# Substitutions in a minibinder against a Cyanophyceae glyoxalase/bleomycin resistance protein/dioxygenase

Target sequence: MTIPSTLAPGNLRRVHHIALNVKDMQASRHFYCHILGLHELTGDEIPSTLIDLVAQGKVANFVTPDGTVLDLFWEPELTPPDPDPERSFTRAYHLAFDIDPQLFDRAVEVLKDNQIAIAHGPVSRPTGRGVYCYDPDGFMVEIRCDPV

Starting binder, 93 residues: MSELFRRIAATLRRVAREFGAEFAVNEPSTDPGTVVILEEKRAPYTGKPYADINVFFPSGDIKQNLIPLDPDLDAEAALARLDAGLREVLRSH

The binder's fourth strand paired with the target backbone at Thr90 and Ala92, beside target Phe89, which was surrounded by hydrophobic binder side chains. Binder Phe56 and Ile62 covered target Tyr132 and Met140, while binder loops reached target Lys23, Pro80 and the stretch from Ile118 to Arg125. All structures and binding outcomes here were computed, not measured.

Each mutant was compared with the parent sequence, the best design up to that point.

## p.Leu66Arg

Given p.Leu66Arg, the binder was predicted to bind about as well as before. Leu66, on the fourth strand, had touched target Pro83 and Arg87; arginine kept only Pro83. Its long aliphatic stem may have stood in for leucine. The parent sequence was retained.

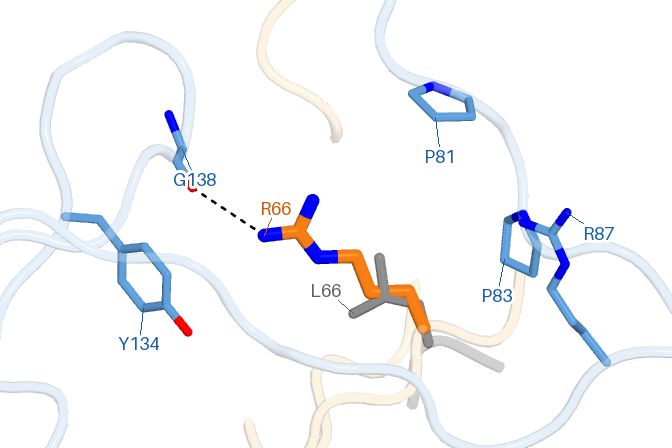
The p.Leu66Arg site, with the old side chain gray, the new one orange, and target residues including Pro83 and Arg87 blue. Here and below, any dashes link polar atoms that lie close in one sampled model; the text counts only contacts that most of the models share.

## p.Thr30Val/p.Phe56Arg

Introduced together, p.Thr30Val/p.Phe56Arg were a large setback for predicted binding. Binder Thr30 had met target Pro122, and Phe56, on the third strand, had rested against target His120, Tyr132 and Met140. The mutant could not be placed reliably and was dropped. Burying a charge at position 56 was a plausible cause, though not isolated.

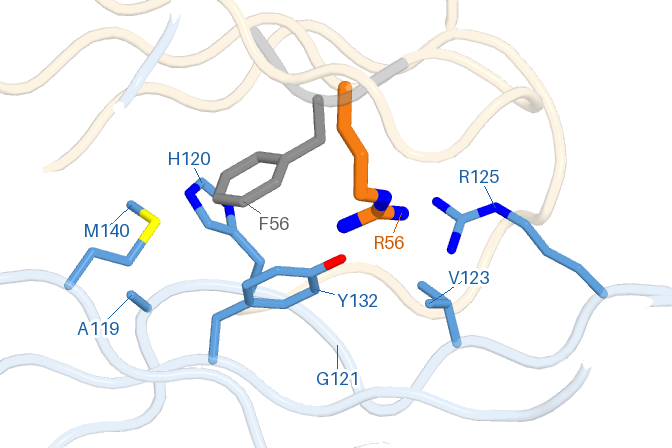
The p.Phe56Arg substitution beside target His120, Tyr132 and Met140.

## p.Leu86Glu

With p.Leu86Glu, the modelled complex seemed far more loosely bound. Leu86, on the binder's second helix, had helped enclose target Phe89, and no dependable arrangement emerged without it. A carboxylate probably suited neither that aromatic ring nor the binder's own core.

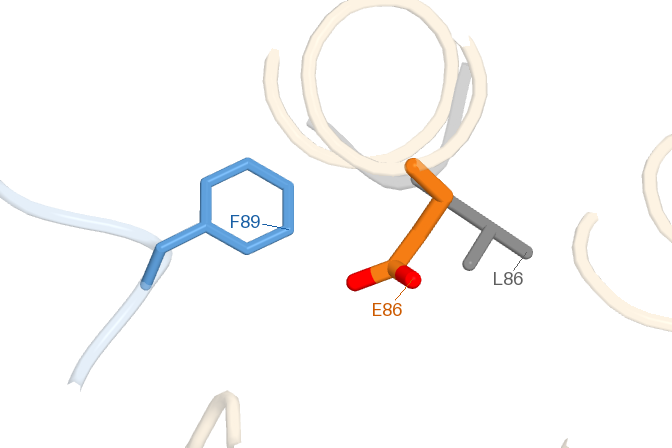
The p.Leu86Glu substitution beside target Phe89.

## p.Tyr45Ile/p.Asp52Glu/p.Asn65Lys/p.Leu66Lys

By prediction, p.Tyr45Ile/p.Asp52Glu/p.Asn65Lys/p.Leu66Lys left the binder holding the target more tightly, and this mutant became the parent sequence. Binder Lys65 stayed against target Phe89 and added hydrogen bonds to the backbone of Pro85 and Arg87, plausibly through its longer reach. Binder Ile45 kept target Lys23 but traded Pro80 for Thr79, Glu52 preserved the hydrogen bond to target Tyr134, and Lys66 retained only target Pro83. No single substitution could be credited.

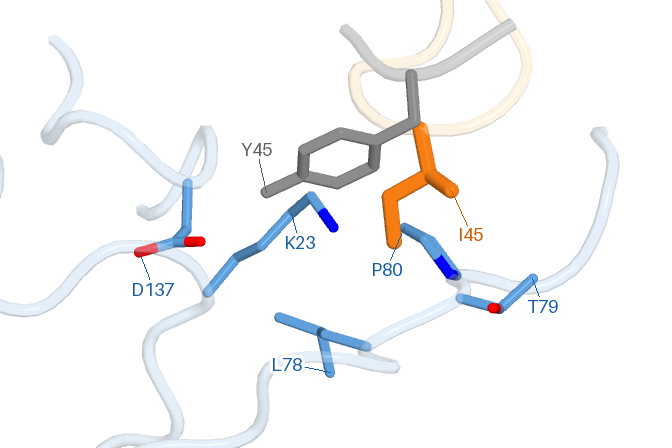
The p.Tyr45Ile substitution near target Lys23, Thr79 and Pro80.

## p.Pro44Val/p.Ile53Met/p.Lys63Trp/p.Leu86Trp

For p.Pro44Val/p.Ile53Met/p.Lys63Trp/p.Leu86Trp, the computed call was far worse. Binder position 53 lost steady contact with target Phe89, while both tryptophans touched that ring, suggesting crowding. Binder position 44 shifted from target Pro80 to Lys23, and binder Arg81 lost its hydrogen bond to the target Pro85 backbone. None was kept.

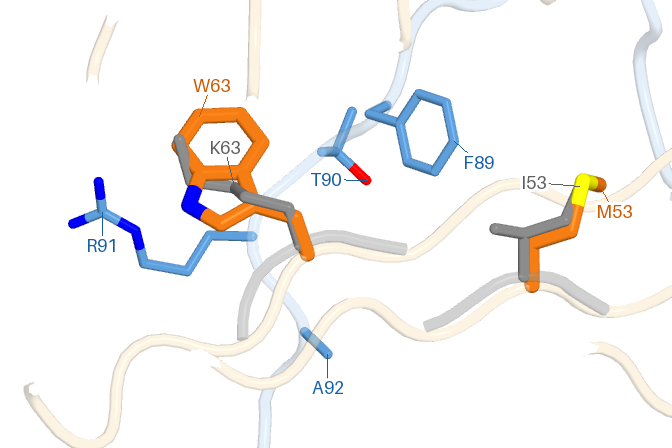
The p.Lys63Trp and p.Ile53Met substitutions near target Phe89, Thr90 and Arg91.

## p.Glu39Arg

With p.Glu39Arg engineered in, the target was predicted to find the binder an essentially unchanged partner. Glu39, on the second strand, had only grazed target Tyr134; arginine instead hydrogen-bonded to the target Ile118 backbone. An exposed bond competes with water, which may explain the lack of gain. Glu39 stayed.

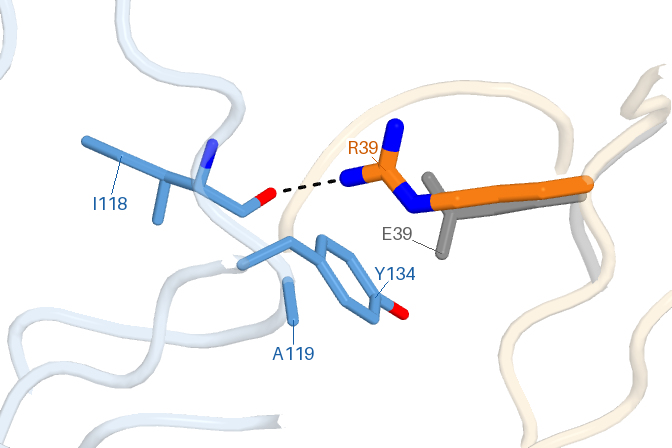
The p.Glu39Arg substitution near target Ile118, Ala119 and Tyr134.

## p.Asn54Leu

Given p.Asn54Leu, the binder was expected to bind much as before. This third-strand position exchanged a hydrogen bond to target Tyr134 for nonpolar contact with Met140, while contacts with target Pro122 and Ala92 lapsed elsewhere. Gains and losses perhaps cancelled, and Asn54 remained.

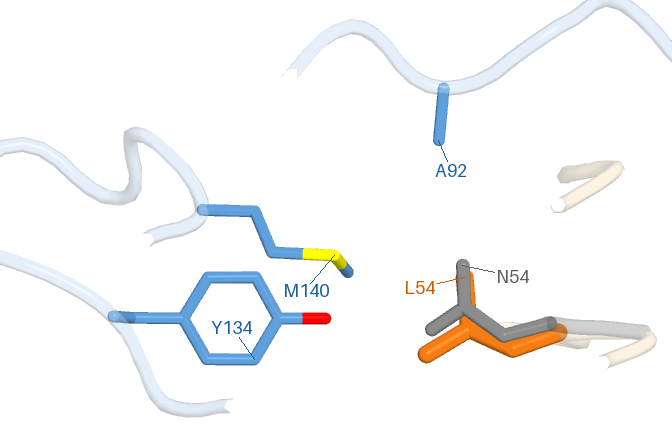
The p.Asn54Leu substitution among target Ala92, Tyr134 and Met140.

## p.Pro28Ala/p.Ile45Tyr

Introduced into the binder, p.Pro28Ala/p.Ile45Tyr improved predicted binding, and both were carried forward. Ala28 touched target Ile118 as proline had. Where Ile45 had met target Lys23 and Thr79, the restored tyrosine lay against Lys23, Leu78 and Pro80 and hydrogen-bonded to the backbone of Lys23 and Glu75. Binder Glu39 and Pro44 also gained hydrogen bonds, to target Tyr134 and Lys23 respectively. A ring with a polar tip seemed to suit this site, so the earlier isoleucine may have been a passenger, although neither swap was tested alone.

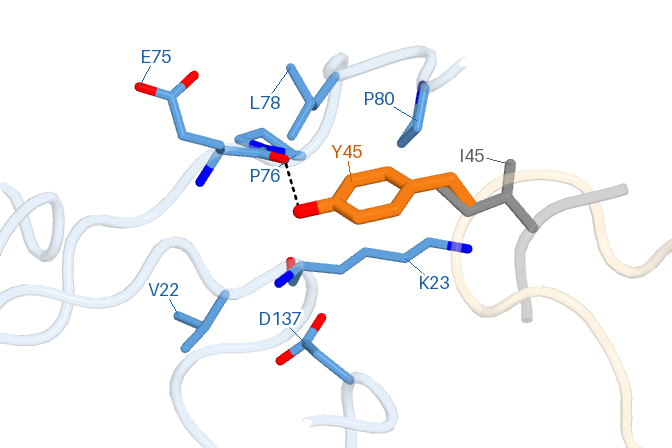
The p.Ile45Tyr substitution among target Lys23, Glu75, Leu78 and Pro80.

## p.Pro32Tyr

With p.Pro32Tyr, the computed complex seemed more loosely bound. The backbone of binder Pro32 had hydrogen-bonded to target Arg125, whereas tyrosine merely brushed Val123 and Ser124. Proline's rigidity may have shaped this loop, and it was retained.

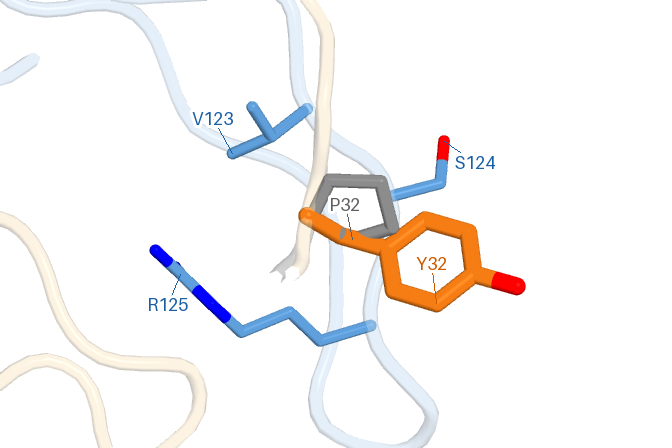
The p.Pro32Tyr substitution beside target Val123, Ser124 and Arg125.

## p.Phe56Ser

In the prediction, p.Phe56Ser left the binder far less tightly attached. Serine hydrogen-bonded to target His120 and Arg125 but gave up the ring's contacts with Tyr132 and Met140. Binder Val35 also parted from target His120. New polar bonds apparently could not replace a large hydrophobic surface.

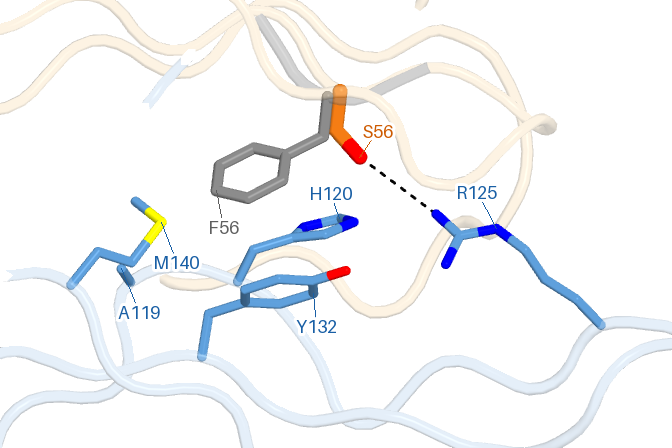
The p.Phe56Ser substitution among target His120, Arg125, Tyr132 and Met140.

## p.Ile53Tyr/p.Asn54Leu/p.Pro58Tyr/p.Lys65Trp

For p.Ile53Tyr/p.Asn54Leu/p.Pro58Tyr/p.Lys65Trp, the predicted call was far worse, with no trustworthy placement on the target. Binder Ile53 and Lys65 had flanked target Phe89, while Asn54 and the Pro58 backbone had bonded to target Tyr134 and Arg125. Since p.Asn54Leu had been neutral in an earlier parent sequence, the bulky aromatics were likelier causes.

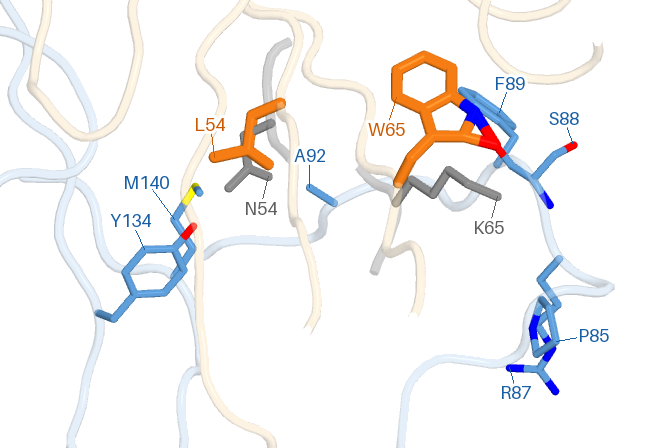
The p.Lys65Trp and p.Asn54Leu substitutions with target Pro85, Arg87, Phe89 and Tyr134.

## p.Ser29Tyr

With p.Ser29Tyr built in, the target was expected to find the binder a far looser partner. Binder position 29 kept its backbone hydrogen bonds to target His120 and Gly121, so its own contacts did not explain the result. Binder Pro32, Val35 and Glu39 lost their links to target Arg125, His120 and Tyr134, hinting that the ring displaced its surroundings.

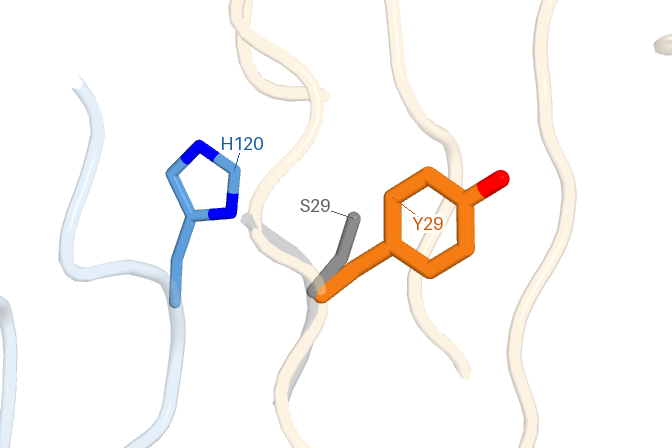
The p.Ser29Tyr substitution beside target His120.

## p.Lys41Glu/p.Tyr45Asn/p.Phe56Lys/p.Phe57Ile

Given p.Lys41Glu/p.Tyr45Asn/p.Phe56Lys/p.Phe57Ile, the binder was predicted to bind far worse, and its position became uncertain. Binder Lys41 had leaned on target Tyr134, and Phe57 had skimmed target Arg125. Losing the well-seated rings of binder Tyr45 and Phe56 probably mattered more, consistent with p.Phe56Ser. The parent sequence stood.

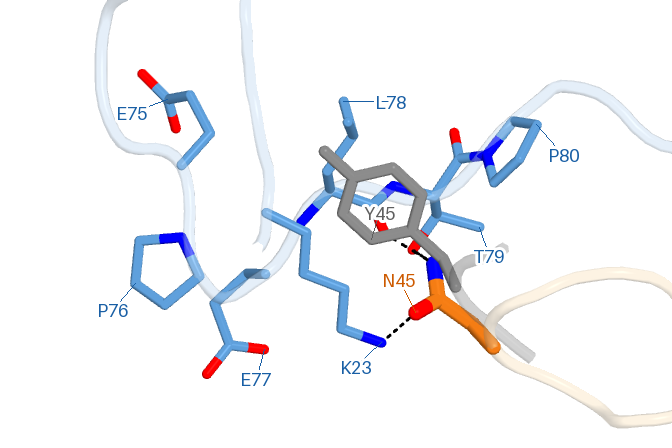
The p.Tyr45Asn substitution near target Lys23, Glu75 and Pro80.

## p.Lys63Glu

Introduced alone, p.Lys63Glu was an improvement for modelled binding and entered the parent sequence. Lys63, on the fourth strand, had held a positive charge near target Arg91. Glutamate kept the contact with target Phe89, lay along Arg91 and hydrogen-bonded to the backbone of Thr90 and Arg91. These bonds and the relief of repulsion probably outweighed the lost links from binder Thr30 and Pro32 to target Pro122 and Arg125.

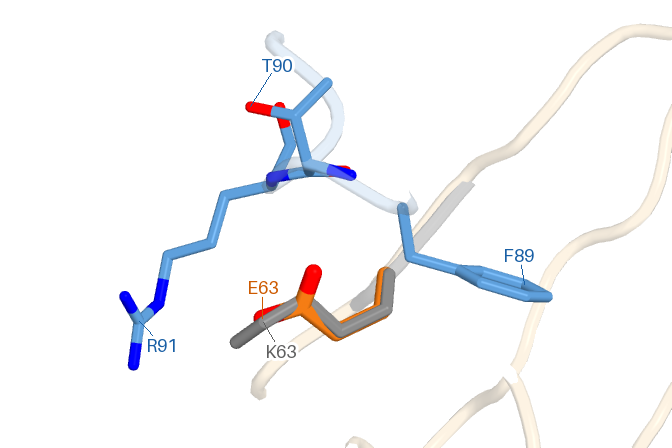
The p.Lys63Glu substitution beside target Phe89, Thr90 and Arg91.

## p.Lys41Met/p.Ile53Val

With p.Lys41Met/p.Ile53Val, the predicted complex seemed looser, and neither was kept. Unlike lysine, binder Met41 scarcely reached target Tyr134, and neighbouring Glu39 lost its bond to that residue. Binder Val53 still met target Phe89, with a smaller side chain. Binder Pro44 and Tyr45 lost bonds to target Lys23 and Glu75, though Tyr45 gained one to target Asp137. Either substitution could have been responsible.

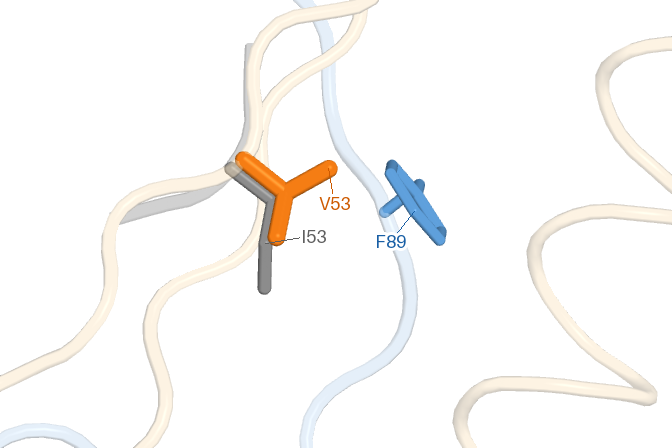
The p.Ile53Val substitution beside target Phe89.

## p.Tyr45Asp

By prediction, p.Tyr45Asp left the binder less tightly bound. Aspartate made only glancing contact with target Lys23 and Thr79, giving up tyrosine's hydrogen bonds and its fit against target Pro76, Leu78 and Pro80. Size and shape seemed to count for more than a charge complementary to target Lys23.

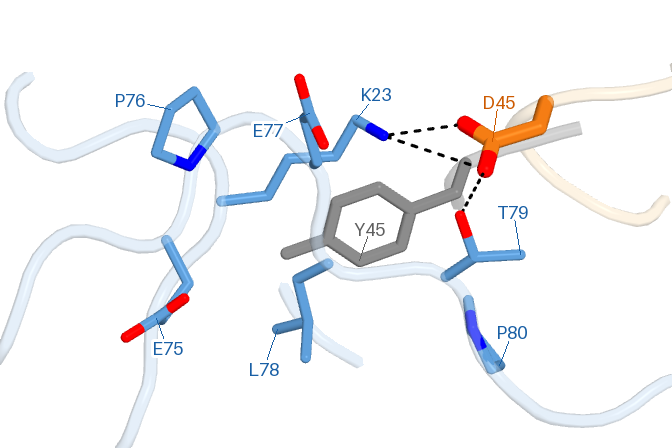
The p.Tyr45Asp substitution near target Lys23, Glu75 and Thr79.

## The resulting design

The best design was the p.Lys63Glu mutant, predicted to bind far better than the start. In total it carried p.Pro28Ala/p.Asp52Glu/p.Lys63Glu/p.Asn65Lys/p.Leu66Lys, position 45 having returned to tyrosine.

Final sequence: MSELFRRIAATLRRVAREFGAEFAVNEASTDPGTVVILEEKRAPYTGKPYAEINVFFPSGDIEQKKIPLDPDLDAEAALARLDAGLREVLRSH

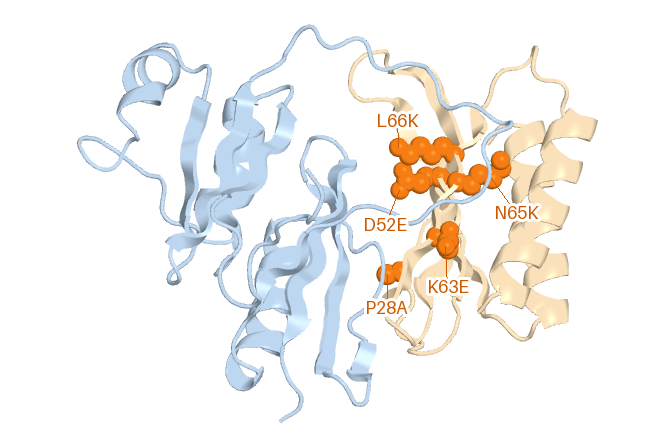
The final complex, with the target pale blue, the binder pale orange and side chains differing from the start as orange spheres.

## What this target wants from a binder

The predictions favored two hydrophobic anchors. Binder Phe56 and Ile62 covered target Tyr132 and Met140, while the aliphatic binder residues Ile53, Val55, Leu82, Leu86 and Val89 enclosed target Phe89. Along the paired fourth strand, they favored glutamate at binder position 63, facing target Arg91. Binder Lys65, reaching the target backbone, belonged to a favorable combination, and tyrosine at binder position 45 supplied both a ring and hydrogen bonds near target Lys23 and Glu75.

Binder positions 39, 54 and 66 tolerated the single substitutions tried. The predictions disfavored polar or charged replacements for binder Phe56 and Leu86, aspartate at 45, and tyrosine in place of the compact loop residues Ser29 and Pro32. Combinations that put bulky aromatics around target Phe89 also fared poorly, and extra hydrogen bonds did not make up for a lost hydrophobic anchor.